Q: The target is a cold shock domain-containing protein from Phytoplasma.

Target sequence: MEKQTKVKWQGTTKWFNTQKSFGFIKGATPIGEIPTSEIAEQFGVDASEIDQLVDKRVKEEDDLFCHANNIIQGNTKPLPGHYQNSRYKKLEENDKVEFFIKLVNGREQACFIVLV

Starting nanobody, numbered sequentially along the chain: QVQLVESGGGLVQAGGSLRLSCAASGYIISIYIMGWFRQAPGKEREGVAAMRRVSGTTLYADSVKGRFTISRDKGKNTVYLQMDSLKPEDTATYYCAASSRAGWKEGNLQWGQGTQVTVSS

A model of the two together, with the target as the first chain:
Amino acid sequence: MEKQTKVKWQGTTKWFNTQKSFGFIKGATPIGEIPTSEIAEQFGVDASEIDQLVDKRVKEEDDLFCHANNIIQGNTKPLPGHYQNSRYKKLEENDKVEFFIKLVNGREQACFIVLV
Amino acid sequence: QVQLVESGGGLVQAGGSLRLSCAASGYIISIYIMGWFRQAPGKEREGVAAMRRVSGTTLYADSVKGRFTISRDKGKNTVYLQMDSLKPEDTATYYCAASSRAGWKEGNLQWGQGTQVTVSS
Repeated sequence: MEKQTKVKWQGTTKWFNTQKSFGFIKGATPIGEIPTSEIAEQFGVDASEIDQLVDKRVKEEDDLFCHANNIIQGNTKPLPGHYQNSRYKKLEENDKVEFFIKLVNGREQACFIVLV
Repeated sequence: QVQLVESGGGLVQAGGSLRLSCAASGYIISIYIMGWFRQAPGKEREGVAAMRRVSGTTLYADSVKGRFTISRDKGKNTVYLQMDSLKPEDTATYYCAASSRAGWKEGNLQWGQGTQVTVSS
């Protein structure tokens, strides 16, 4: 029986608008494949969410859309604060991130985004 | 799944130094943070030092700042804890830990087996 894997990507934040809760990642580059069972365990998600993940870009040169809702671990400010709450997650320009890519209604989005 | 192997513990006199190592293997690209916890007899396990895998950003417990230094091998999945100016209160079992989830929370970590550090007066 064949085991599935999904490609994990790395990139850098081009810009992110905290007020509007979205931005773009540049330079998305594959870094390896992760077994789907590991992804499910790491992120607490089921097979239907993992099945949406893609292993190839539609256009490799395009910036990659990212929404705050898809950030698992965003920026850590020097002060203690409230941004550990998932509803206030954000990225900053030039942050290094790792993520997966999903296809929703024909549109690529970064998901499972972790600041690294 | 990752495996963590610690080494470098032992007995040392107060004021001395030790260097701990932790090598990670397995699906290491899933690791976002590596670091160290310690637990002395009769006490709760406490965080000592942590490092983000890619950026190298570090975090230290106040009790070890200026005495302990976390570092890593360039291009490898090994982290080190250099412990200088050791005190008897640093005596503990030291655990390597790795996080593949958000944050540095004890309940979400993968653990090494631990290595004993004993500091005599």

A: Every structure and binding outcome here is a model's prediction, not a laboratory measurement.

Q: How does the binder swap Tyr32 to Thr, in CDR1, look for binding?

A: Poor; predicted binding deteriorates. Neither version settles convincingly on the target, so contacts cannot explain why. The starting design remains the running best.

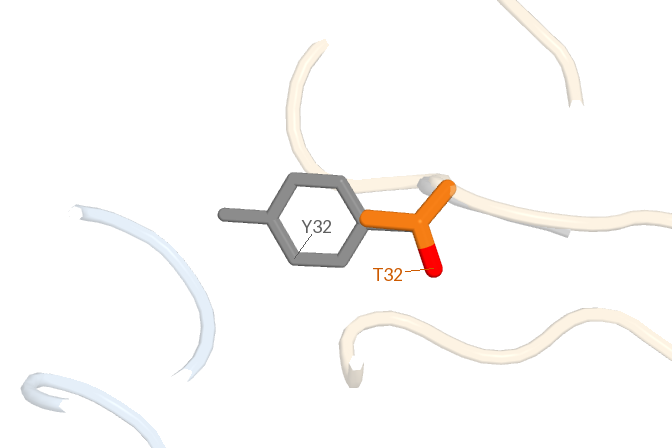
Tyr32 to Thr, old side chain gray and new orange; target residues are blue in these close-ups, though none is near enough here. The close-ups each come from a single predicted structure, whose polar contacts are dashed; the text follows the consensus of the predictions, so the two can differ.

Q: Evaluate Ala102 to Phe, in CDR3, against the running best.

A: It probably underperforms. The large ring may be hard to accommodate, but both placements are too uncertain to tell.

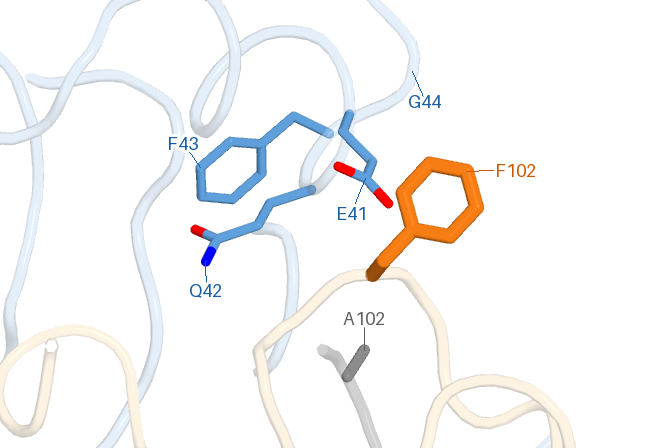
Ala102 to Phe, with target Glu41, Gln42 and Phe43.

Q: Is the Tyr27 to Arg variant, in CDR1, a better binder?

A: Yes, it is predicted to be, and it becomes the running best. A credible pose emerges, with Arg27 lying against target Ile34 and Pro35 and forming a salt bridge to target Glu38. Arginine seems to suit this patch, offering a long stem for packing and a positive tip for the acid.

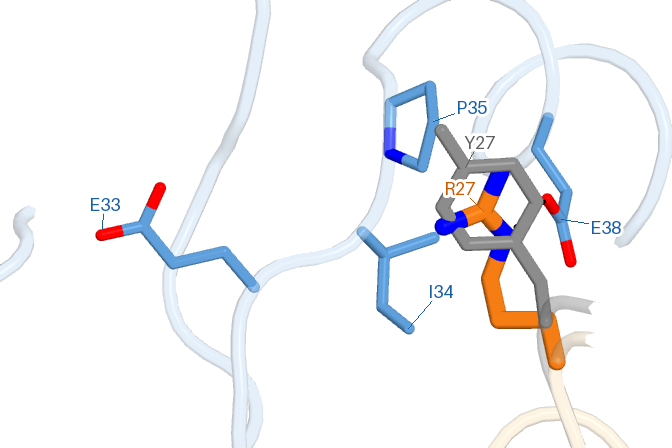
Tyr27 to Arg, with target Ile34, Pro35 and Glu38.

Q: What about Lys105 to Asp, in CDR3?

A: Unremarkable, with predicted binding about unchanged, so Lys105 stays. The lysine rests on target Tyr83, while aspartate finds no lasting partner. A new backbone hydrogen bond from binder Ser100 to target Gln42 may offset the loss.

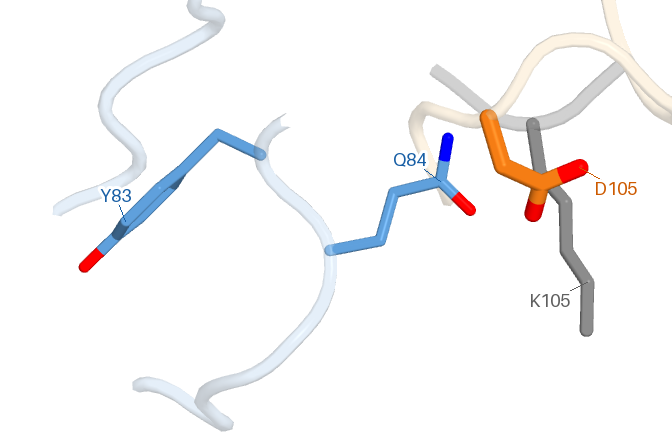
Lys105 to Asp, with target Tyr83 and Gln84.

Q: How does Arg52 to Gln, in CDR2, compare with the running best?

A: It probably falls far short. Arg52 hydrogen-bonds to the backbone of target Thr76 and Leu115 and leans on target Leu115 and Val116. With glutamine, no reliable pose remains, suggesting that reach or positive charge matters here.

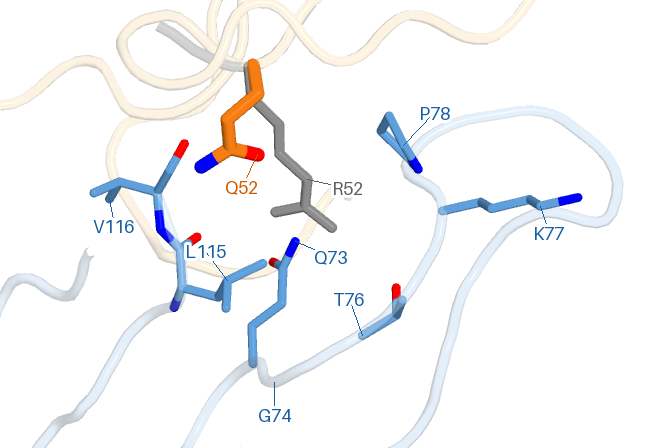
Arg52 to Gln, with target Thr76, Leu115 and Val116.

Q: Does Gly103 to Asp, in CDR3, make a better binder?

A: Yes, a far better one by prediction, and the new running best. Glycine's backbone hydrogen bond to target Gln73 disappears, and aspartate has no steady partner. Binder Arg101 gains a salt bridge to target Glu41, and binder Ser100 packs against target Gln42. Meanwhile, binder Ser30, Arg52 and Ala102 lose contacts with target Glu38, Val116 and Ile72, respectively. The benefit may be indirect, through reshaping the loop.

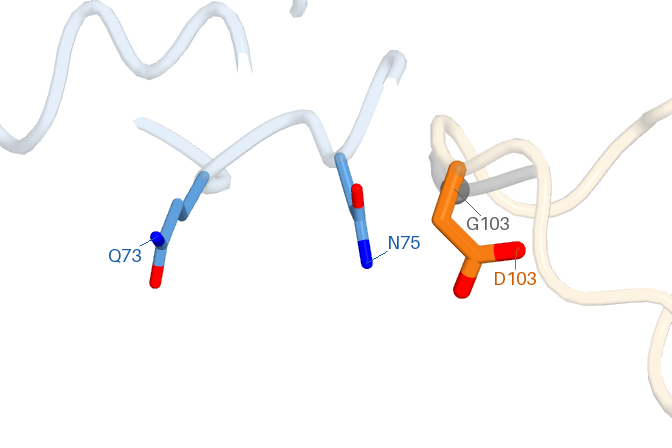
Gly103 to Asp, with target Gln73 and Asn75.

Q: What is the outlook for Ser55 to Pro, in CDR2?

A: Very poor; predicted binding drops sharply. Ser55 hydrogen-bonds to the backbone of target Val116 through both its backbone and its side chain. Proline, lacking an amide hydrogen and a hydroxyl, keeps neither link, which probably explains the drop. The pose also moves, and binder Arg27 and Ile29 leave target Ile34.

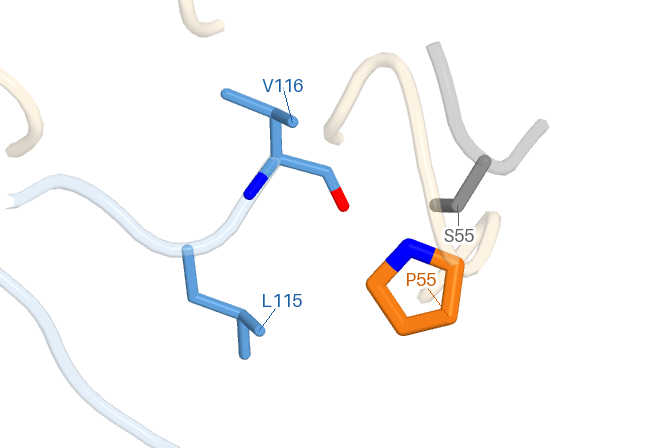
Ser55 to Pro, with target Leu115 and Val116.

Q: Weigh Val54 to Asp, in CDR2, against the running best.

A: It is expected to do much worse. Val54 nestles against target Val116, whereas the aspartate variant has no dependable pose. Losing that hydrophobic contact is a plausible cause.

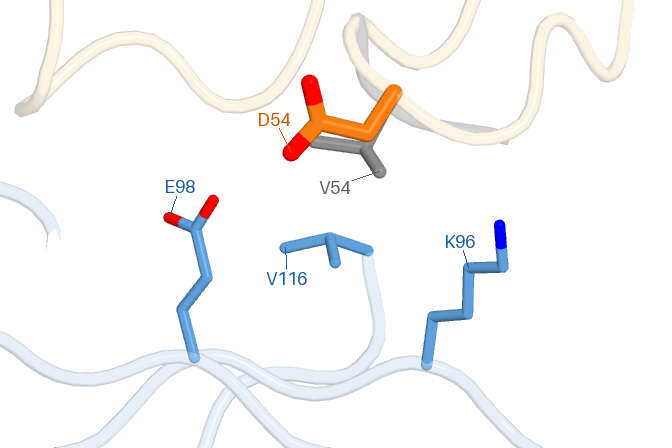
Val54 to Asp, with target Lys96, Glu98 and Val116.

Q: Would Ile29 to Leu, in CDR1, bind better?

A: No, it is predicted to bind less well. Leucine keeps the backbone hydrogen bond to target Lys8 and the packing on target Gly32 and Ile34, and adds target Ile31. However, binder Arg27 slips off target Ile34, and the contacts with target Gln42 rearrange. Isoleucine's branching may position its neighbors better.

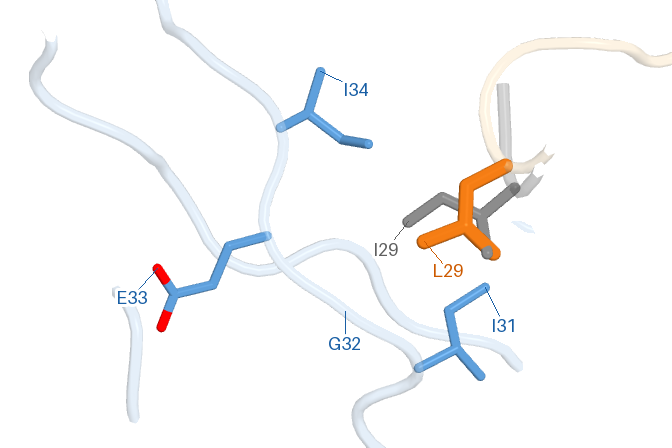
Ile29 to Leu, with target Ile31, Gly32 and Ile34.

Q: How does Trp104 to Phe, in CDR3, look?

A: Unfavorable; computed binding weakens. Tryptophan only grazes target Pro78, and phenylalanine brushes target Pro78, Pro80 and Tyr83. The binder repositions, gaining some contacts but losing Arg27's packing against target Glu38. The larger ring may help hold the pose, though such light contacts settle little.

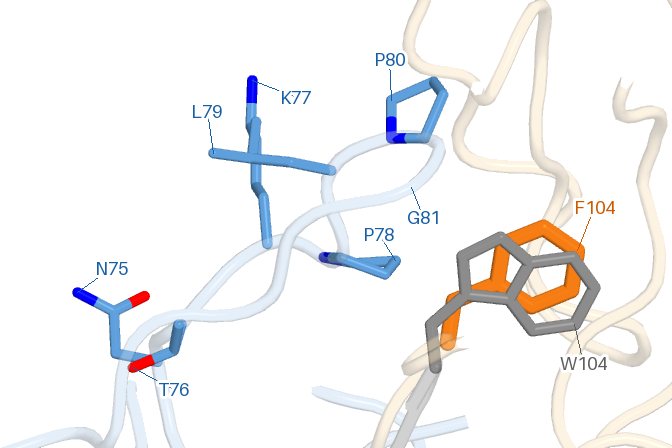
Trp104 to Phe, with target Pro78, Leu79 and Pro80.

Q: Evaluate Arg52 to Lys against the running best.

A: It probably outperforms it, and is carried forward. Arginine's hydrogen bond to the backbone of target Leu115 gives way to glancing contacts with target Thr76, Leu115 and Val116, which do not explain the gain. Given the glutamine result, a flexible, positive side chain may matter more than that bond.

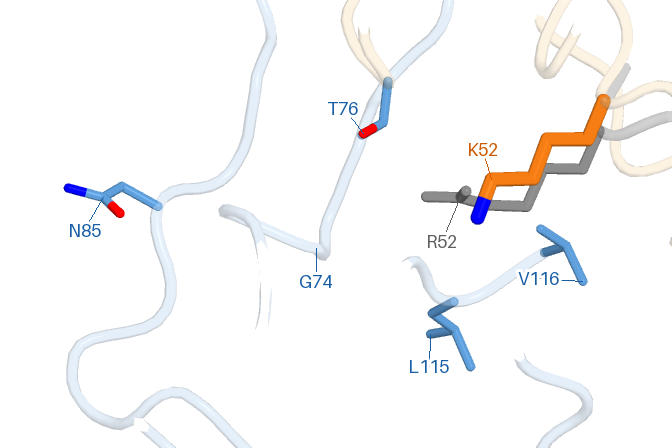
Arg52 to Lys, with target Thr76, Leu115 and Val116.

Q: Is Ala50 to Asn, in CDR2, an improvement?

A: No, it is predicted to be a far poorer binder. Neither residue consistently touches the target, yet the pose changes and binder Leu59 loses its packing on target Leu79. The larger, polar side chain may disturb the binder's own loop arrangement.

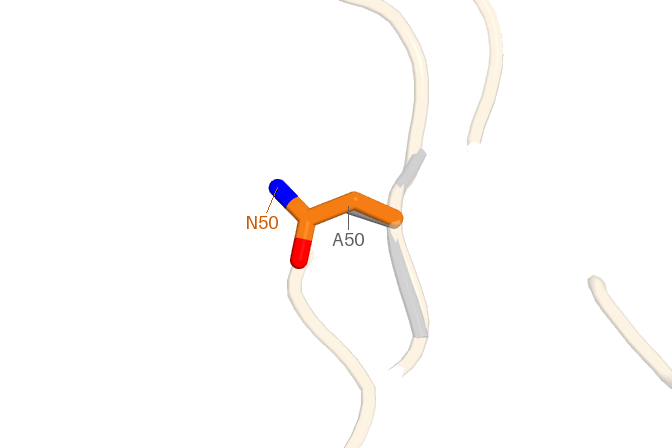
Ala50 to Asn, with no target residue near enough to draw.

Q: How does binding fare with Asp103 to Thr?

A: Poorly; it is predicted to decline. Unlike aspartate, threonine packs against the target, at Asn75, and in the altered pose binder Lys52 reaches target Tyr83. These added contacts bring no net benefit, consistent with aspartate helping through loop shape or charge.

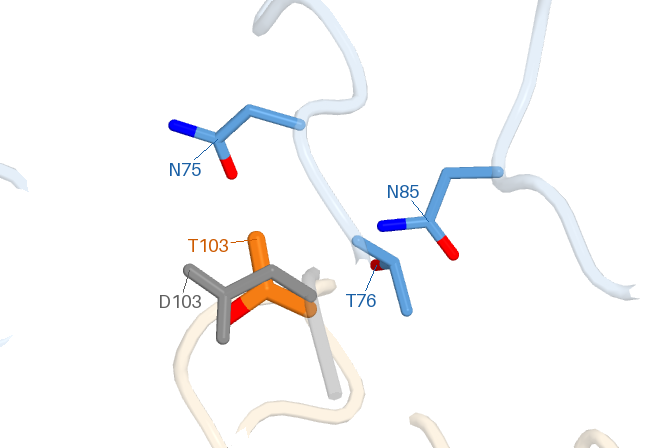
Asp103 to Thr, with target Asn75, Thr76 and Asn85.

Q: Compare Ala102 to Ile with the running best.

A: It probably does far worse. Alanine sits against target Val114; isoleucine keeps that contact and also reaches target Ile72. Since phenylalanine also fares poorly here, the position may have room only for something small.

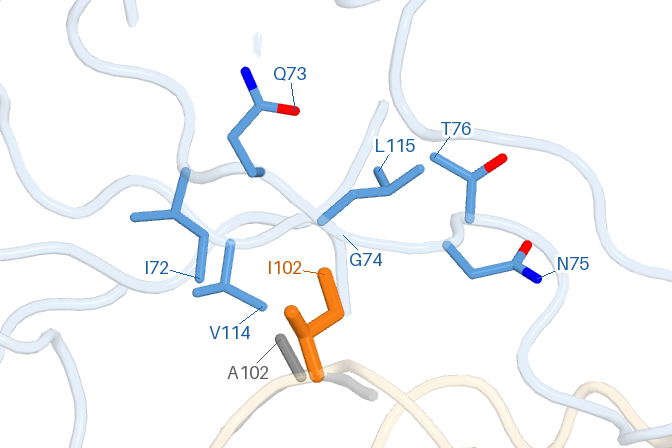
Ala102 to Ile, with target Ile72 and Val114.

Q: Does the Leu59 to Ala variant, in CDR2, bind better?

A: No, they are predicted to be on par, and Leu59 stays. Leucine lies along target Lys77, Pro78 and Leu79, while alanine meets target Leu79 and Pro80. A small nonpolar side chain apparently suffices against this loop.

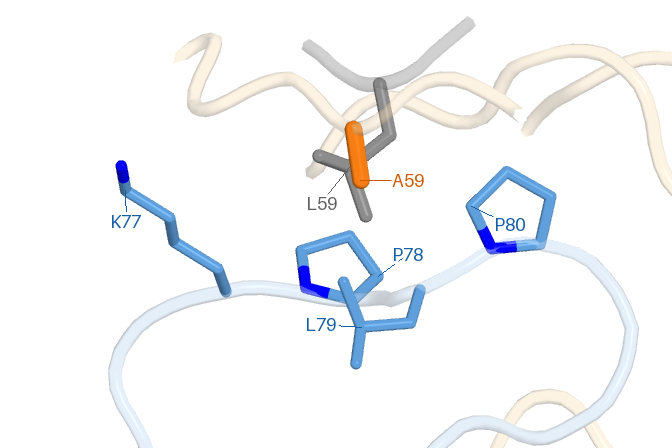
Leu59 to Ala, with target Lys77, Pro78, Leu79 and Pro80.

Q: How does Lys52 to Trp look for binding?

A: Poor; modelled binding deteriorates. Tryptophan replaces lysine's faint contacts with packing against target Lys77 and Val114. Like glutamine, though, it is uncharged, which supports the inference that this position prefers a positive residue.

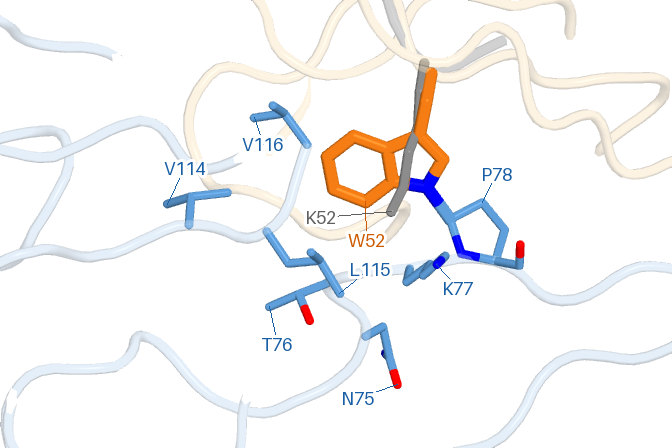
Lys52 to Trp, with target Lys77, Val114 and Val116.

Q: Assess Val54 to Gly against the running best.

A: It is expected to fall well behind. The side chain that meets target Val116 is gone, and the placement becomes unreliable. Glycine and aspartate both fare badly, so the loss of valine's packing is a likelier common cause than charge.

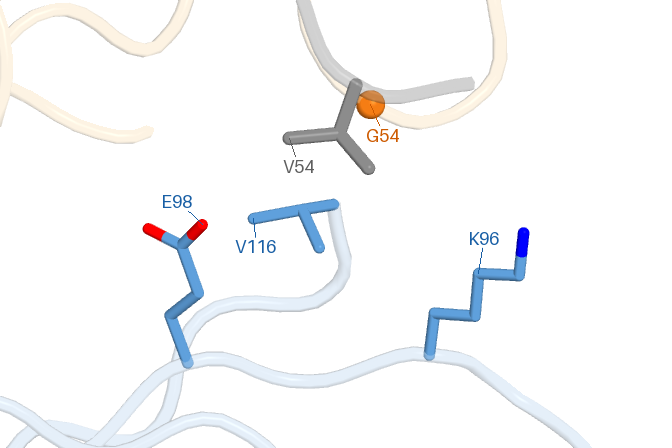
Val54 to Gly, with target Lys96, Glu98 and Val116.

Q: Is the Tyr32 to Glu variant a better binder?

A: No, it is predicted to be much poorer. Tyr32 hydrogen-bonds to target Lys8 and packs against target Lys8, Val114 and Val116. Glutamate could in principle pair with that lysine, but no convincing pose survives. Together with the threonine result, this suggests that the aromatic ring matters.

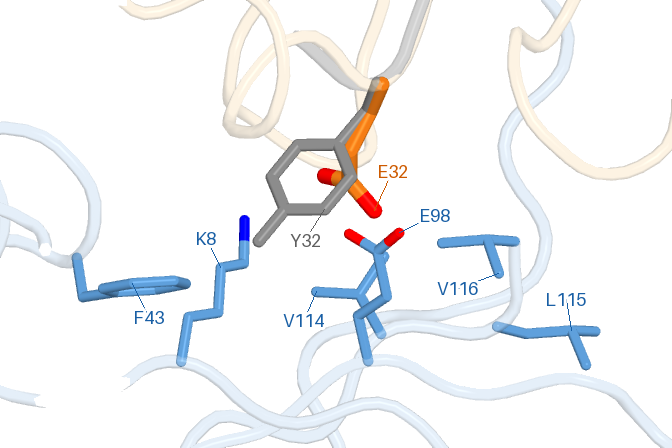
Tyr32 to Glu, with target Lys8, Val114 and Val116.

Q: Which design is best overall?

A: The one combining Tyr27 to Arg, Gly103 to Asp and Arg52 to Lys. It has a confidently modelled interface and is predicted to bind far better than the start.

Final sequence: QVQLVESGGGLVQAGGSLRLSCAASGRIISIYIMGWFRQAPGKEREGVAAMKRVSGTTLYADSVKGRFTISRDKGKNTVYLQMDSLKPEDTATYYCAASSRADWKEGNLQWGQGTQVTVSS

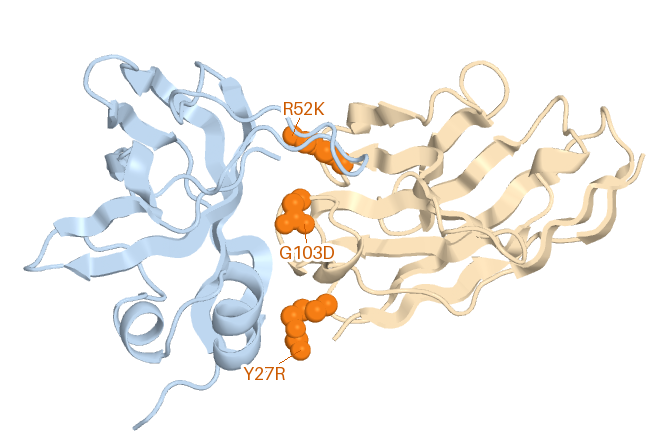
The final complex, target pale blue and binder pale orange, with side chains that differ from the start as orange spheres.

Q: What does this target want from a binder?

A: The predictions favor a close fit around target Val114 and Val116: an aromatic Tyr32 that also bonds to target Lys8, a hydrophobic Val54, a hydrogen-bonding Ser55 and a small Ala102. They also favor positive side chains facing the target's acids, with binder Arg27 at Glu38, Arg101 at Glu41 and Arg53 at Glu98, though only position 27 is tested by a swap.

Binder Ile29 and Trp104 supply packing, on target Ile34 and on target Leu79 and Pro80 respectively, and even similar replacements cost predicted binding. Binder Lys52 and Asp103 are preferred despite little direct contact, while positions 59 and 105 tolerate the swaps tried.

In the binder, the predictions argue against bulk at 102, asparagine at 50, uncharged residues at 52, proline at 55, and giving up the ring at 32 or the valine at 54. Extra contact alone is no reason to expect tighter binding.